# A minibinder against arsenate reductase

The target is arsenate reductase from Pseudomonadota.

Target sequence: MKRILFLCTGNSARSQLAEGLMRHMCREQNITYQVASAGVKPEGVDHRVAIVLAENGIDSDDLISQSVDEYQDQHFDVVITLCDKANNECAFFDDSEAFIHWDFKDPKSEEGIDGFRRVFNELKGRIALFLLLNGEDSSDVLGPVELFKVMSDPLRLRILMLLVDEKALSVSDLTSVLEVSQPKVSRHLALLRDSGILQIERQGLWIFYQLSNQLPIWIKHTLDTVRTGNPDIINHEKKLLRHLGIKKKN

Starting binder sequence: QYNLGSSRGIRRVLDLLNEIFPGDPEVQALRDAFAEIEANSDKGSEAMDEKRLRLKSDLPRFIDRVMNGR

Backbone model:
Amino acid sequence: MKRILFLCTGNSARSQLAEGLMRHMCREQNITYQVASAGVKPEGVDHRVAIVLAENGIDSDDLISQSVDEYQDQHFDVVITLCDKANNECAFFDDSEAFIHWDFKDPKSEEGIDGFRRVFNELKGRIALFLLLNGEDSSDVLGPVELFKVMSDPLRLRILMLLVDEKALSVSDLTSVLEVSQPKVSRHLALLRDSGILQIERQGLWIFYQLSNQLPIWIKHTLDTVRTGNPDIINHEKKLLRHLGIKKKN
Amino acid sequence: QYNLGSSRGIRRVLDLLNEIFPGDPEVQALRDAFAEIEANSDKGSEAMDEKRLRLKSDLPRFIDRVMNGR
């Protein structure tokens, strides 16, 4: 369960809007973050916060303006500062996993509510991006059905088994040892790459395909188990690959 | 760093960036680069692989700038 702190100077406007927005969006997406806010010099919640949140169907009844000192003995996984003063003055959170600065104009510098609506919309975009990138689904993990669909093709299975053993191979290497056309190999590699199972990487002057370094451990173990349980599945390809290795220095 | 390993993941992020920053020329350039990569997904040419690697570098860099409150 991740704990998020929004921090600004007064904890009256920007950080209050951010707390209300993120808490609401987490509830809608079934994300279990704990969201809080504080200020270096709390000034009370500006009445326009509740108005803008209500315009967007967001409850504000539990928002309070409070000092960052109330949190000095607590751990936060992410601290997000919303003004330069808060960013420069807080050492309490040295042990956070991430310290992020989002510099937004103080909406209290304008009369009326339009400044608050503008900051609300800007925060909504940033928070949506944060949740997309840091949520469980942001890893874009293949489910079991998708993995087995990908593995159900004989050519893709042989590509995967070769990459379990060899770690990295070029399109040229794969084309040579699989003895099929380059367009056919490239099409299957695209399916594997686009699904996130494979990644490309440069090593010196060469570009290689390899298993993604972000591959979930259960998928890695599944591929290893299939390889171990089928020791002869790529014998011909491995023989051809050794001949290619004589031509290459490495 | 953020997991941008699949085409679906990249597309979701680029669509959201376009919603957040409508008309931003840098976002449009990233979307155009991705569209070209998708249109040529089954091509294993060195030129296309360079474009794939470039997007893999450029997109996280743009995200980091945006997440810091430009």

Every structure and binding outcome described here is a computational prediction, not a measurement.

## The binding helices and their flanking loops

The first variant puts tyrosine in place of Glu50, in binder helix 3. Predicted affinity is lower than for the parent, meaning the best design so far, here the starting binder. Glu50 forms a salt bridge with target Arg202, whereas the uncharged tyrosine only lies against it. Binder Ser7 also loses its hold on target Asp194. These losses apparently outweigh new bonds from binder Asp49 to target Arg193 and Tyr209.

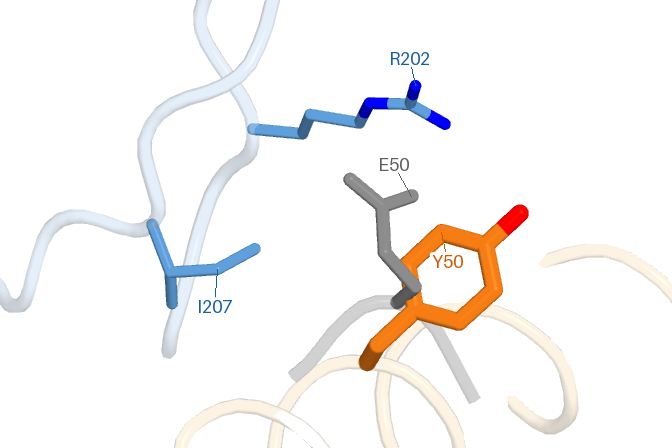
Tyrosine (orange) in place of Glu50 (gray), with target Arg202 and Ile207 (blue). The close-ups each come from a single predicted structure, whose polar contacts are dashed; some don't hold up in repeat predictions, and the text doesn't count them.

The next variant has glutamate in place of Ser7 and lysine in place of Arg8, both in helix 1, and phenylalanine in place of loop residue Asp42. It scores below the parent. Ser7 hydrogen-bonds to target Asp194, while glutamate brings a like charge close and is probably repelled. Lys8 remains peripheral, and Phe42 gives up the contact with target Arg187, so the cost may be shared.

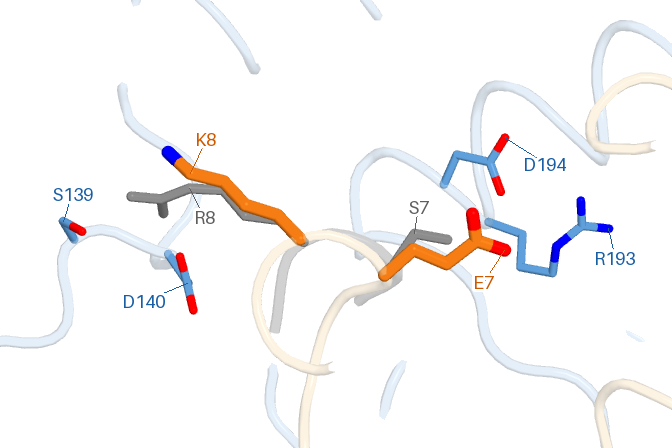
Glutamate in place of Ser7 and lysine in place of Arg8, with target Ser139, Asp140, Arg193 and Asp194.

With lysine in place of Leu4 in the N-terminal loop, leucine in place of Val13 in helix 1 and glutamine in place of Met67 in helix 3, predicted binding is weaker. In the parent, Val13 rests on target Leu132, and Met67 on target Trp102, Leu129 and Phe130. Polar glutamine may suit that hydrophobic patch poorly, but the variant cannot be placed reliably on the target, so its contacts are unknown.

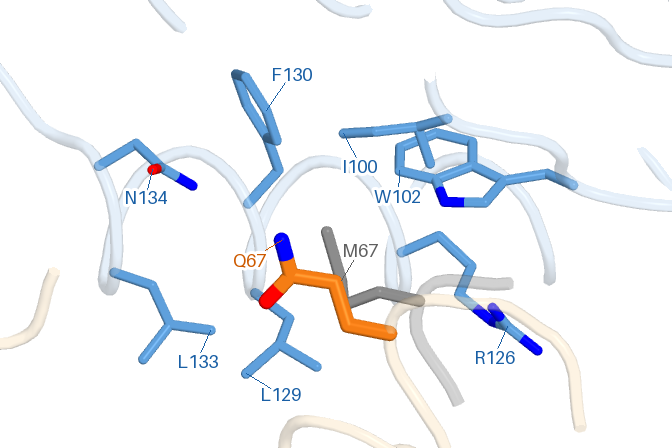
Glutamine in place of Met67, with target Trp102, Leu129 and Phe130.

Another variant combines aspartate in place of Arg12 in helix 1 with tyrosine in place of Glu50 and threonine in place of Lys56 in helix 3. The predicted effect is strongly negative. The parent's Arg12 lies against target Leu132, and its Lys56 grazes target Gln199 and Ile200. Tyr50 is unfavorable alone, but without a dependable model of this complex, the larger drop goes unexplained.

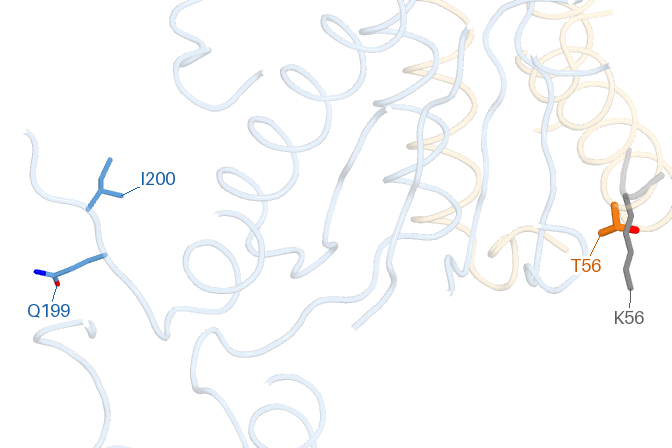
Threonine in place of Lys56, with target Gln199 and Ile200.

Phenylalanine in place of N-terminal Tyr2, phenylalanine in place of Asp49 and histidine in place of Glu50 together lower predicted affinity. Phe2 still lies on target Leu133. In helix 3, however, position 49 leaves target Ile200 and Ile207, position 50 loses its salt bridge to target Arg202, and the binder shifts. Removing the acidic pair beside the target's arginines is the likelier cause.

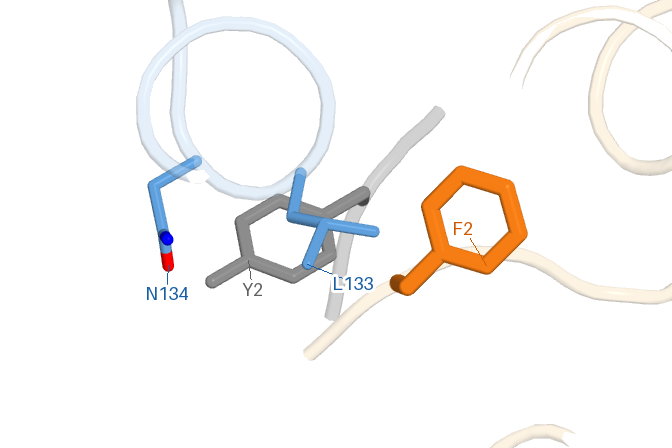
Phenylalanine in place of Tyr2, with target Leu133 and Asn134.

## Near the ends of the binder chain

Tyrosine in place of Asn3, in the N-terminal loop, gives higher predicted affinity. Asparagine only brushes target Asp140 and Gln214. The larger tyrosine settles against both, reaches target Pro216 and hydrogen-bonds to the backbone of target Gly196. The added surface plausibly outweighs a lost contact between binder Arg12 and target Leu132. This variant becomes the parent.

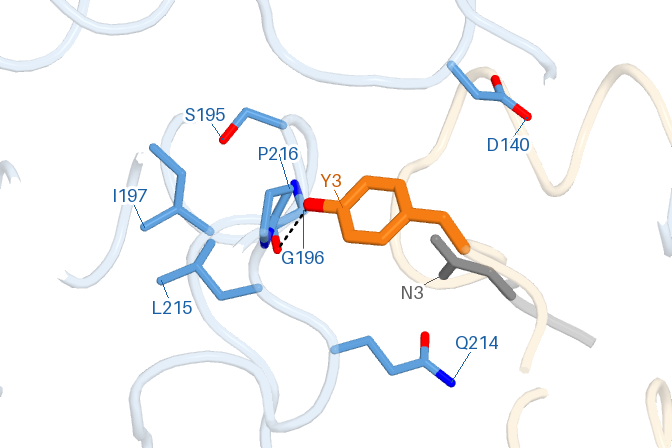
Tyrosine in place of Asn3, with target Asp140, Gly196, Gln214 and Pro216.

A variant with threonine in place of Tyr3, glutamine in place of Val66 and phenylalanine in place of Met67 scores below the parent. The small threonine loses the tyrosine's packing and hydrogen bond. At the end of helix 3, Phe67 still covers target Leu129 and Phe130, but the binder's backbone hydrogen bonds to target Arg126 and Trp102 disappear. Either end of the chain could be responsible.

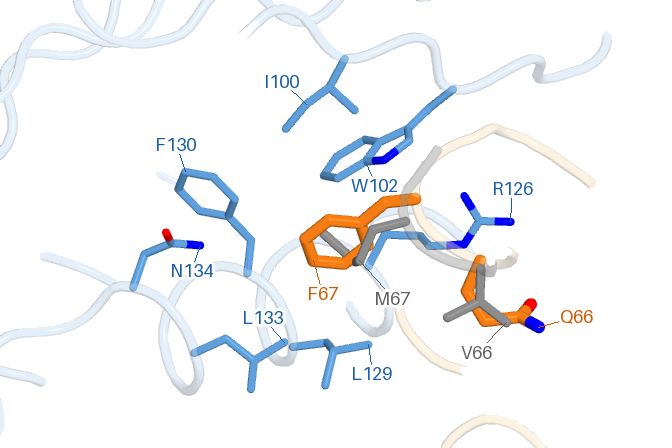
Phenylalanine in place of Met67 and glutamine in place of Val66, with target Trp102, Arg126, Leu129 and Phe130.

With threonine in place of Gly9, in helix 1, the predicted effect is positive. Like glycine, threonine makes only glancing contact, so the benefit may be indirect, perhaps through a less flexible helix. Binder Arg8 gains a salt bridge to target Asp140, and binder Tyr3 trades target Gly196, Gln214 and Pro216 for Gly135 and a backbone hydrogen bond with Leu133. Thr9 is carried forward.

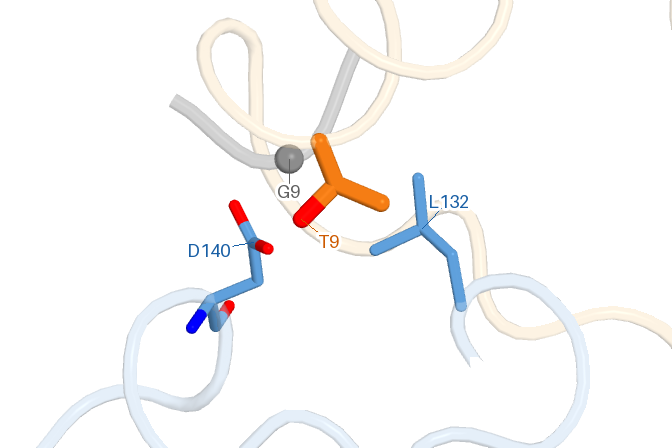
Threonine in place of Gly9, with target Leu132 and Asp140.

Serine in place of Asn68, in the C-terminal loop, weakens predicted binding. Both residues merely skim target Ile100 and His101, so local contacts do not explain the result. The visible losses are distant, including those between binder Tyr3 and Val13 and target Leu133.

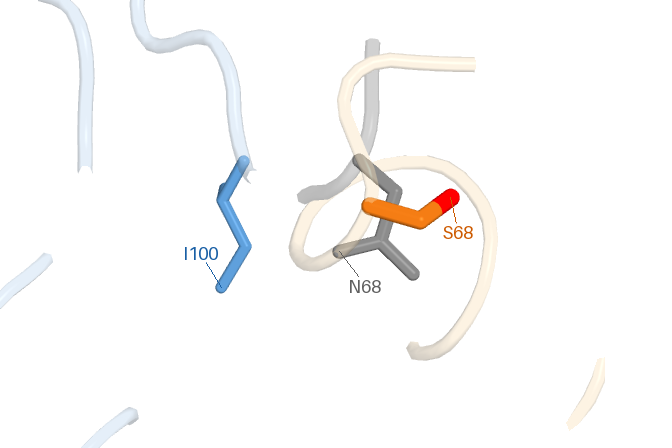
Serine in place of Asn68, with target Ile100.

Asparagine in place of Tyr3 comes next, with tyrosine in place of Asp42 and phenylalanine in place of Gly44 in the loop before helix 3. Predicted affinity is much lower. The new rings find no new partners, staying beside target Arg187 and Ser186. Asn3 loses the backbone bond to target Leu133 and the packing against Gly135 and Val141. Binder Ser7 also loses its backbone bond to target Asp194, suggesting a wider loosening of the N-terminal segment.

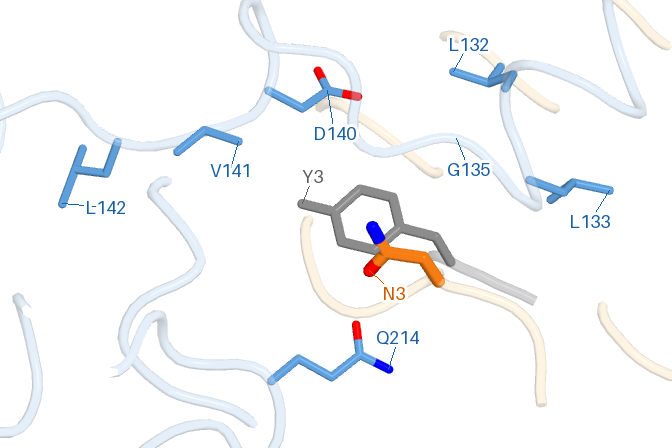
Asparagine in place of Tyr3, with target Leu133, Gly135 and Val141.

## Around target Arg193 and Asp194

The following variant has proline in place of Tyr3, alanine in place of Asp15 in helix 1 and tryptophan in place of Arg52 in helix 3. Predicted binding is much stronger. Arg52 holds a positive charge close to target Arg193. Tryptophan removes that likely repulsion and spreads its ring over target Arg193, Asp194 and Ile200, while binder Asp49 gains a salt bridge to the same arginine. Binder Phe21 now meets target Arg126, and binder Lys43 pairs its backbone with that of target Arg187.

Pro3 lies on target Leu133, and position 15 has no lasting contact before or after. Trp52 offers the clearest rationale, but its effect is not isolated, and all three mutations pass into the parent.

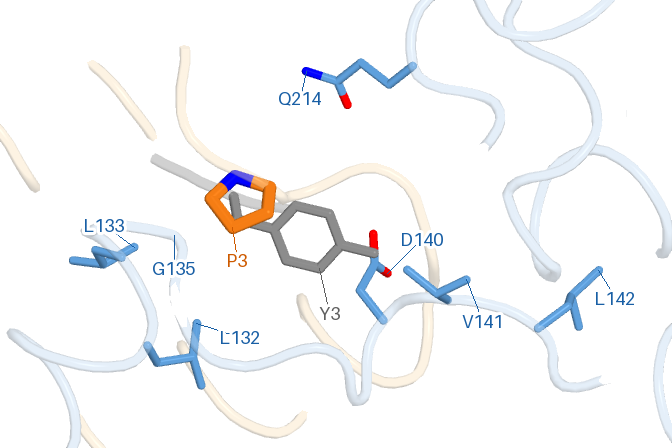
Proline in place of Tyr3, with target Leu133, Gly135 and Val141.

Tyrosine in place of Ser6, just before helix 1, scores far below the parent. Serine hydrogen-bonds to target Asp140. Tyrosine gives up that bond to lie against target Val141, Ser195 and Gly196, and the bonding of binder Ser7 to target Asp194 rearranges. A small polar group seems to be worth more here than extra surface.

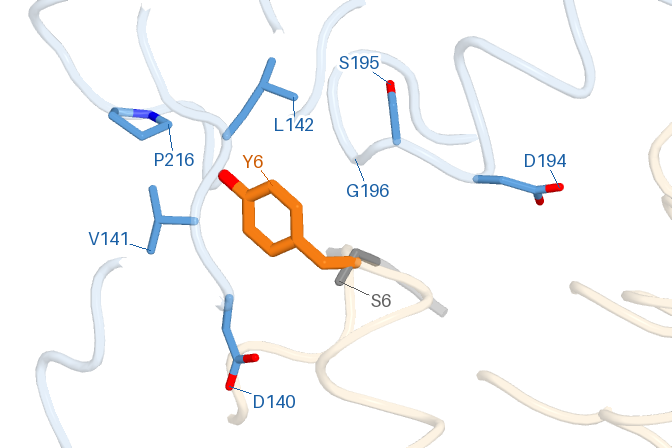
Tyrosine in place of Ser6, with target Asp140, Val141, Ser195 and Gly196.

## The edge at target Arg126 and His101

Asparagine in place of Ile20, at the end of helix 1, leaves predicted affinity about the same. Isoleucine rests on target Gly125, Arg126 and Leu129. Asparagine loses the leucine contact but hydrogen-bonds to the glycine and arginine, so polar bonding appears to compensate for hydrophobic packing. The parent keeps Ile20.

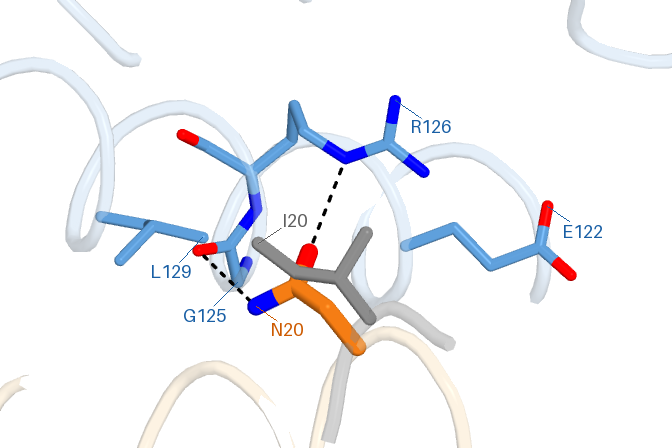
Asparagine in place of Ile20, with target Gly125, Arg126 and Leu129.

For leucine in place of Gly69, in the C-terminal loop, the predicted effect is roughly neutral. Glycine's backbone bond with target His101 gives way to leucine packing against target Ile100, and binder Asn68 now leans on the histidine. These gains may also offset lost hydrogen bonds from binder Ser7 to target Asp194 and from binder Met67 to target Trp102. Gly69 stays.

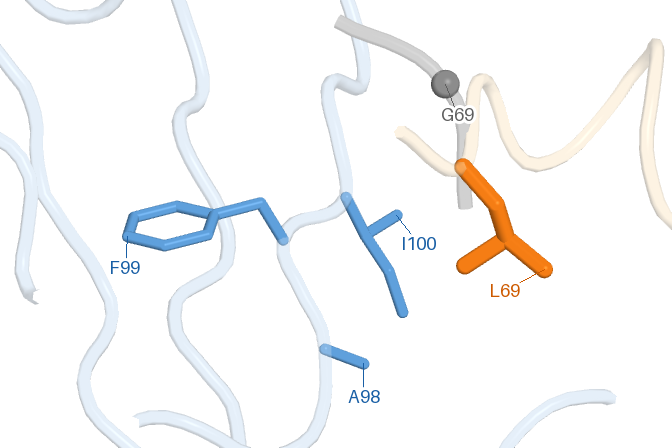
Leucine in place of Gly69, with target Ala98, Phe99 and Ile100.

## Helix 3 and the target's strands

Glutamate in place of Asp49 and glutamine in place of Leu53, both in helix 3, join isoleucine in place of terminal Arg70. Predicted binding is much weaker. Asp49 bonds to target Arg193 and Tyr209, Leu53 covers target Ile200 and Ile207, and Arg70 rests on target Phe99. All these contacts vanish as the binder shifts. Glutamate may be too long despite keeping the charge, or glutamine too polar for the isoleucines.

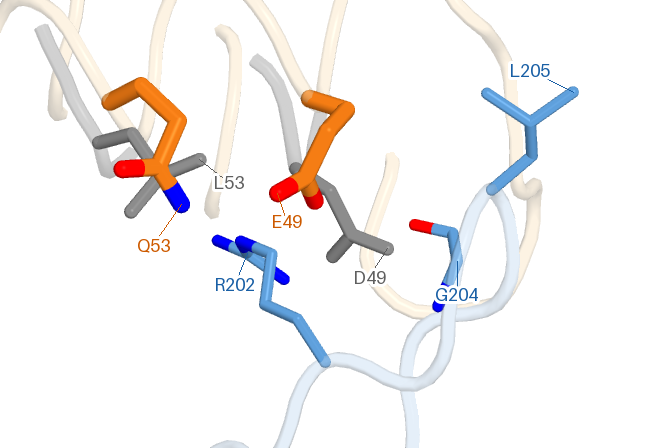
Glutamate in place of Asp49 and glutamine in place of Leu53, with the parent overlaid on the new pose beside target Arg202, Gly204 and Leu205.

With asparagine in place of Arg12, tyrosine in place of Gly44 and isoleucine in place of Asp49, predicted affinity is far lower. The short, neutral Asn12 loses arginine's salt bridge to target Asp137 and hydrogen bond to target Ser139. Isoleucine cannot reproduce the aspartate's polar bonds, and in the shifted binder neither Ile49 nor Tyr44 keeps a steady contact. Lost charge pairing on both helices is a plausible cause.

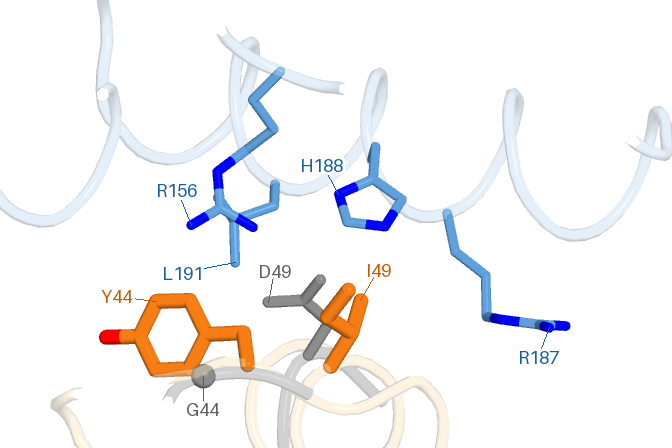
Isoleucine in place of Asp49 and tyrosine in place of Gly44, with the parent overlaid on the new pose beside target Arg156, Arg187, His188 and Leu191.

Asparagine in place of Ser7, serine in place of Leu16 and isoleucine in place of Trp52 have a negative predicted effect. Asn7 preserves serine's interactions with target Asp194. Further along helix 1, Ser16 no longer reaches target Ala128, while in helix 3 Ile52 keeps target Arg193 and Ile200 but loses Asp194. The smaller side chains at 16 and 52 are the likelier sources of the decline.

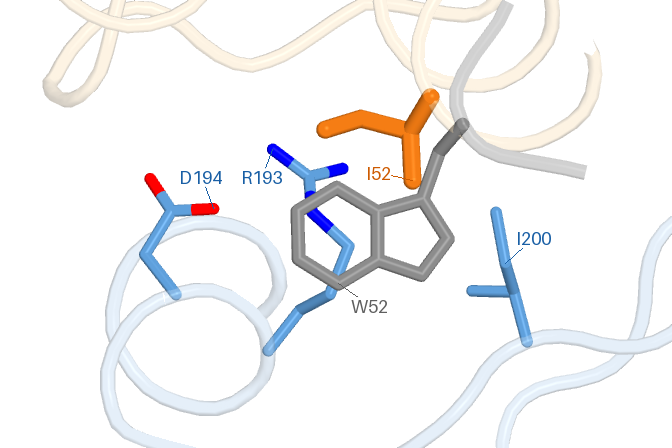
Isoleucine in place of Trp52, with target Arg193, Asp194 and Ile200.

A variant with glycine in place of Leu53 scores far below the parent. Leucine covers target Ile200 and Ile207, whereas glycine has no side chain to offer and may also destabilize helix 3. Binder Arg8, Phe21 and Lys43 lose their respective contacts with target Glu146, Arg126 and Arg187, suggesting that this leucine helps seat the whole binder.

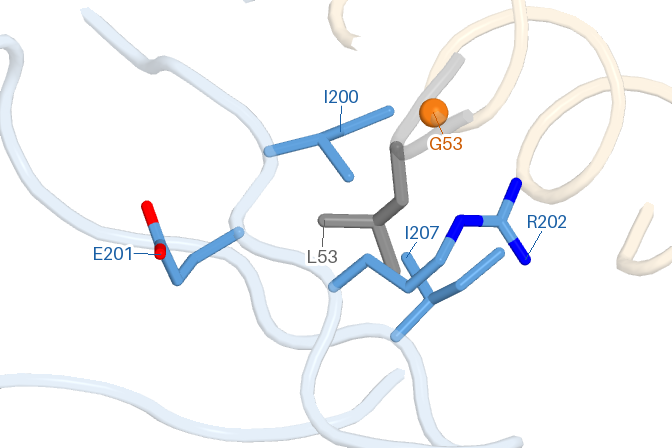
Glycine in place of Leu53, with target Ile200, Arg202 and Ile207.

## The whole interface

The best design has proline in place of Asn3, threonine in place of Gly9, alanine in place of Asp15 and tryptophan in place of Arg52. Its predicted affinity is far higher than that of the starting binder, and its interface is modelled with confidence.

Final binder sequence: QYPLGSSRTIRRVLALLNEIFPGDPEVQALRDAFAEIEANSDKGSEAMDEKWLRLKSDLPRFIDRVMNGR

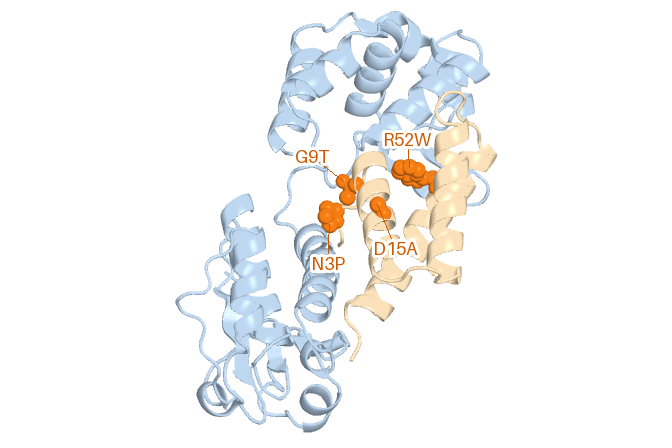
The final complex, with the target pale blue, the binder pale orange and side chains that differ from the start as orange spheres.

The predictions favor a helix 3 that combines hydrophobic packing with acidic partners for the target's arginines. Single mutations support binder Leu53 against target Ile200 and Ile207, and binder Glu50 opposite target Arg202. Combined mutations suggest a short acid at binder position 49 and a large, uncharged ring at 52, both beside target Arg193.

In the favored design, binder Val13, Leu16, Leu17 and Met67 cover the hydrophobic patch around target Leu129. Small polar side chains at binder positions 6, 7 and 9 hydrogen-bond to target Asp140 and Asp194, while binder Arg8 and Arg12 pair with target Glu146 and Asp137. Binder positions 20 and 69 tolerate an exchange between packing and hydrogen bonding.

The predictions disfavor a bulky ring at binder position 6, glycine at 53 and, on less direct evidence, like charges facing target Arg193 or Asp194. They also count against giving up the binder's acidic pair at 49 and 50 for uncharged bulk.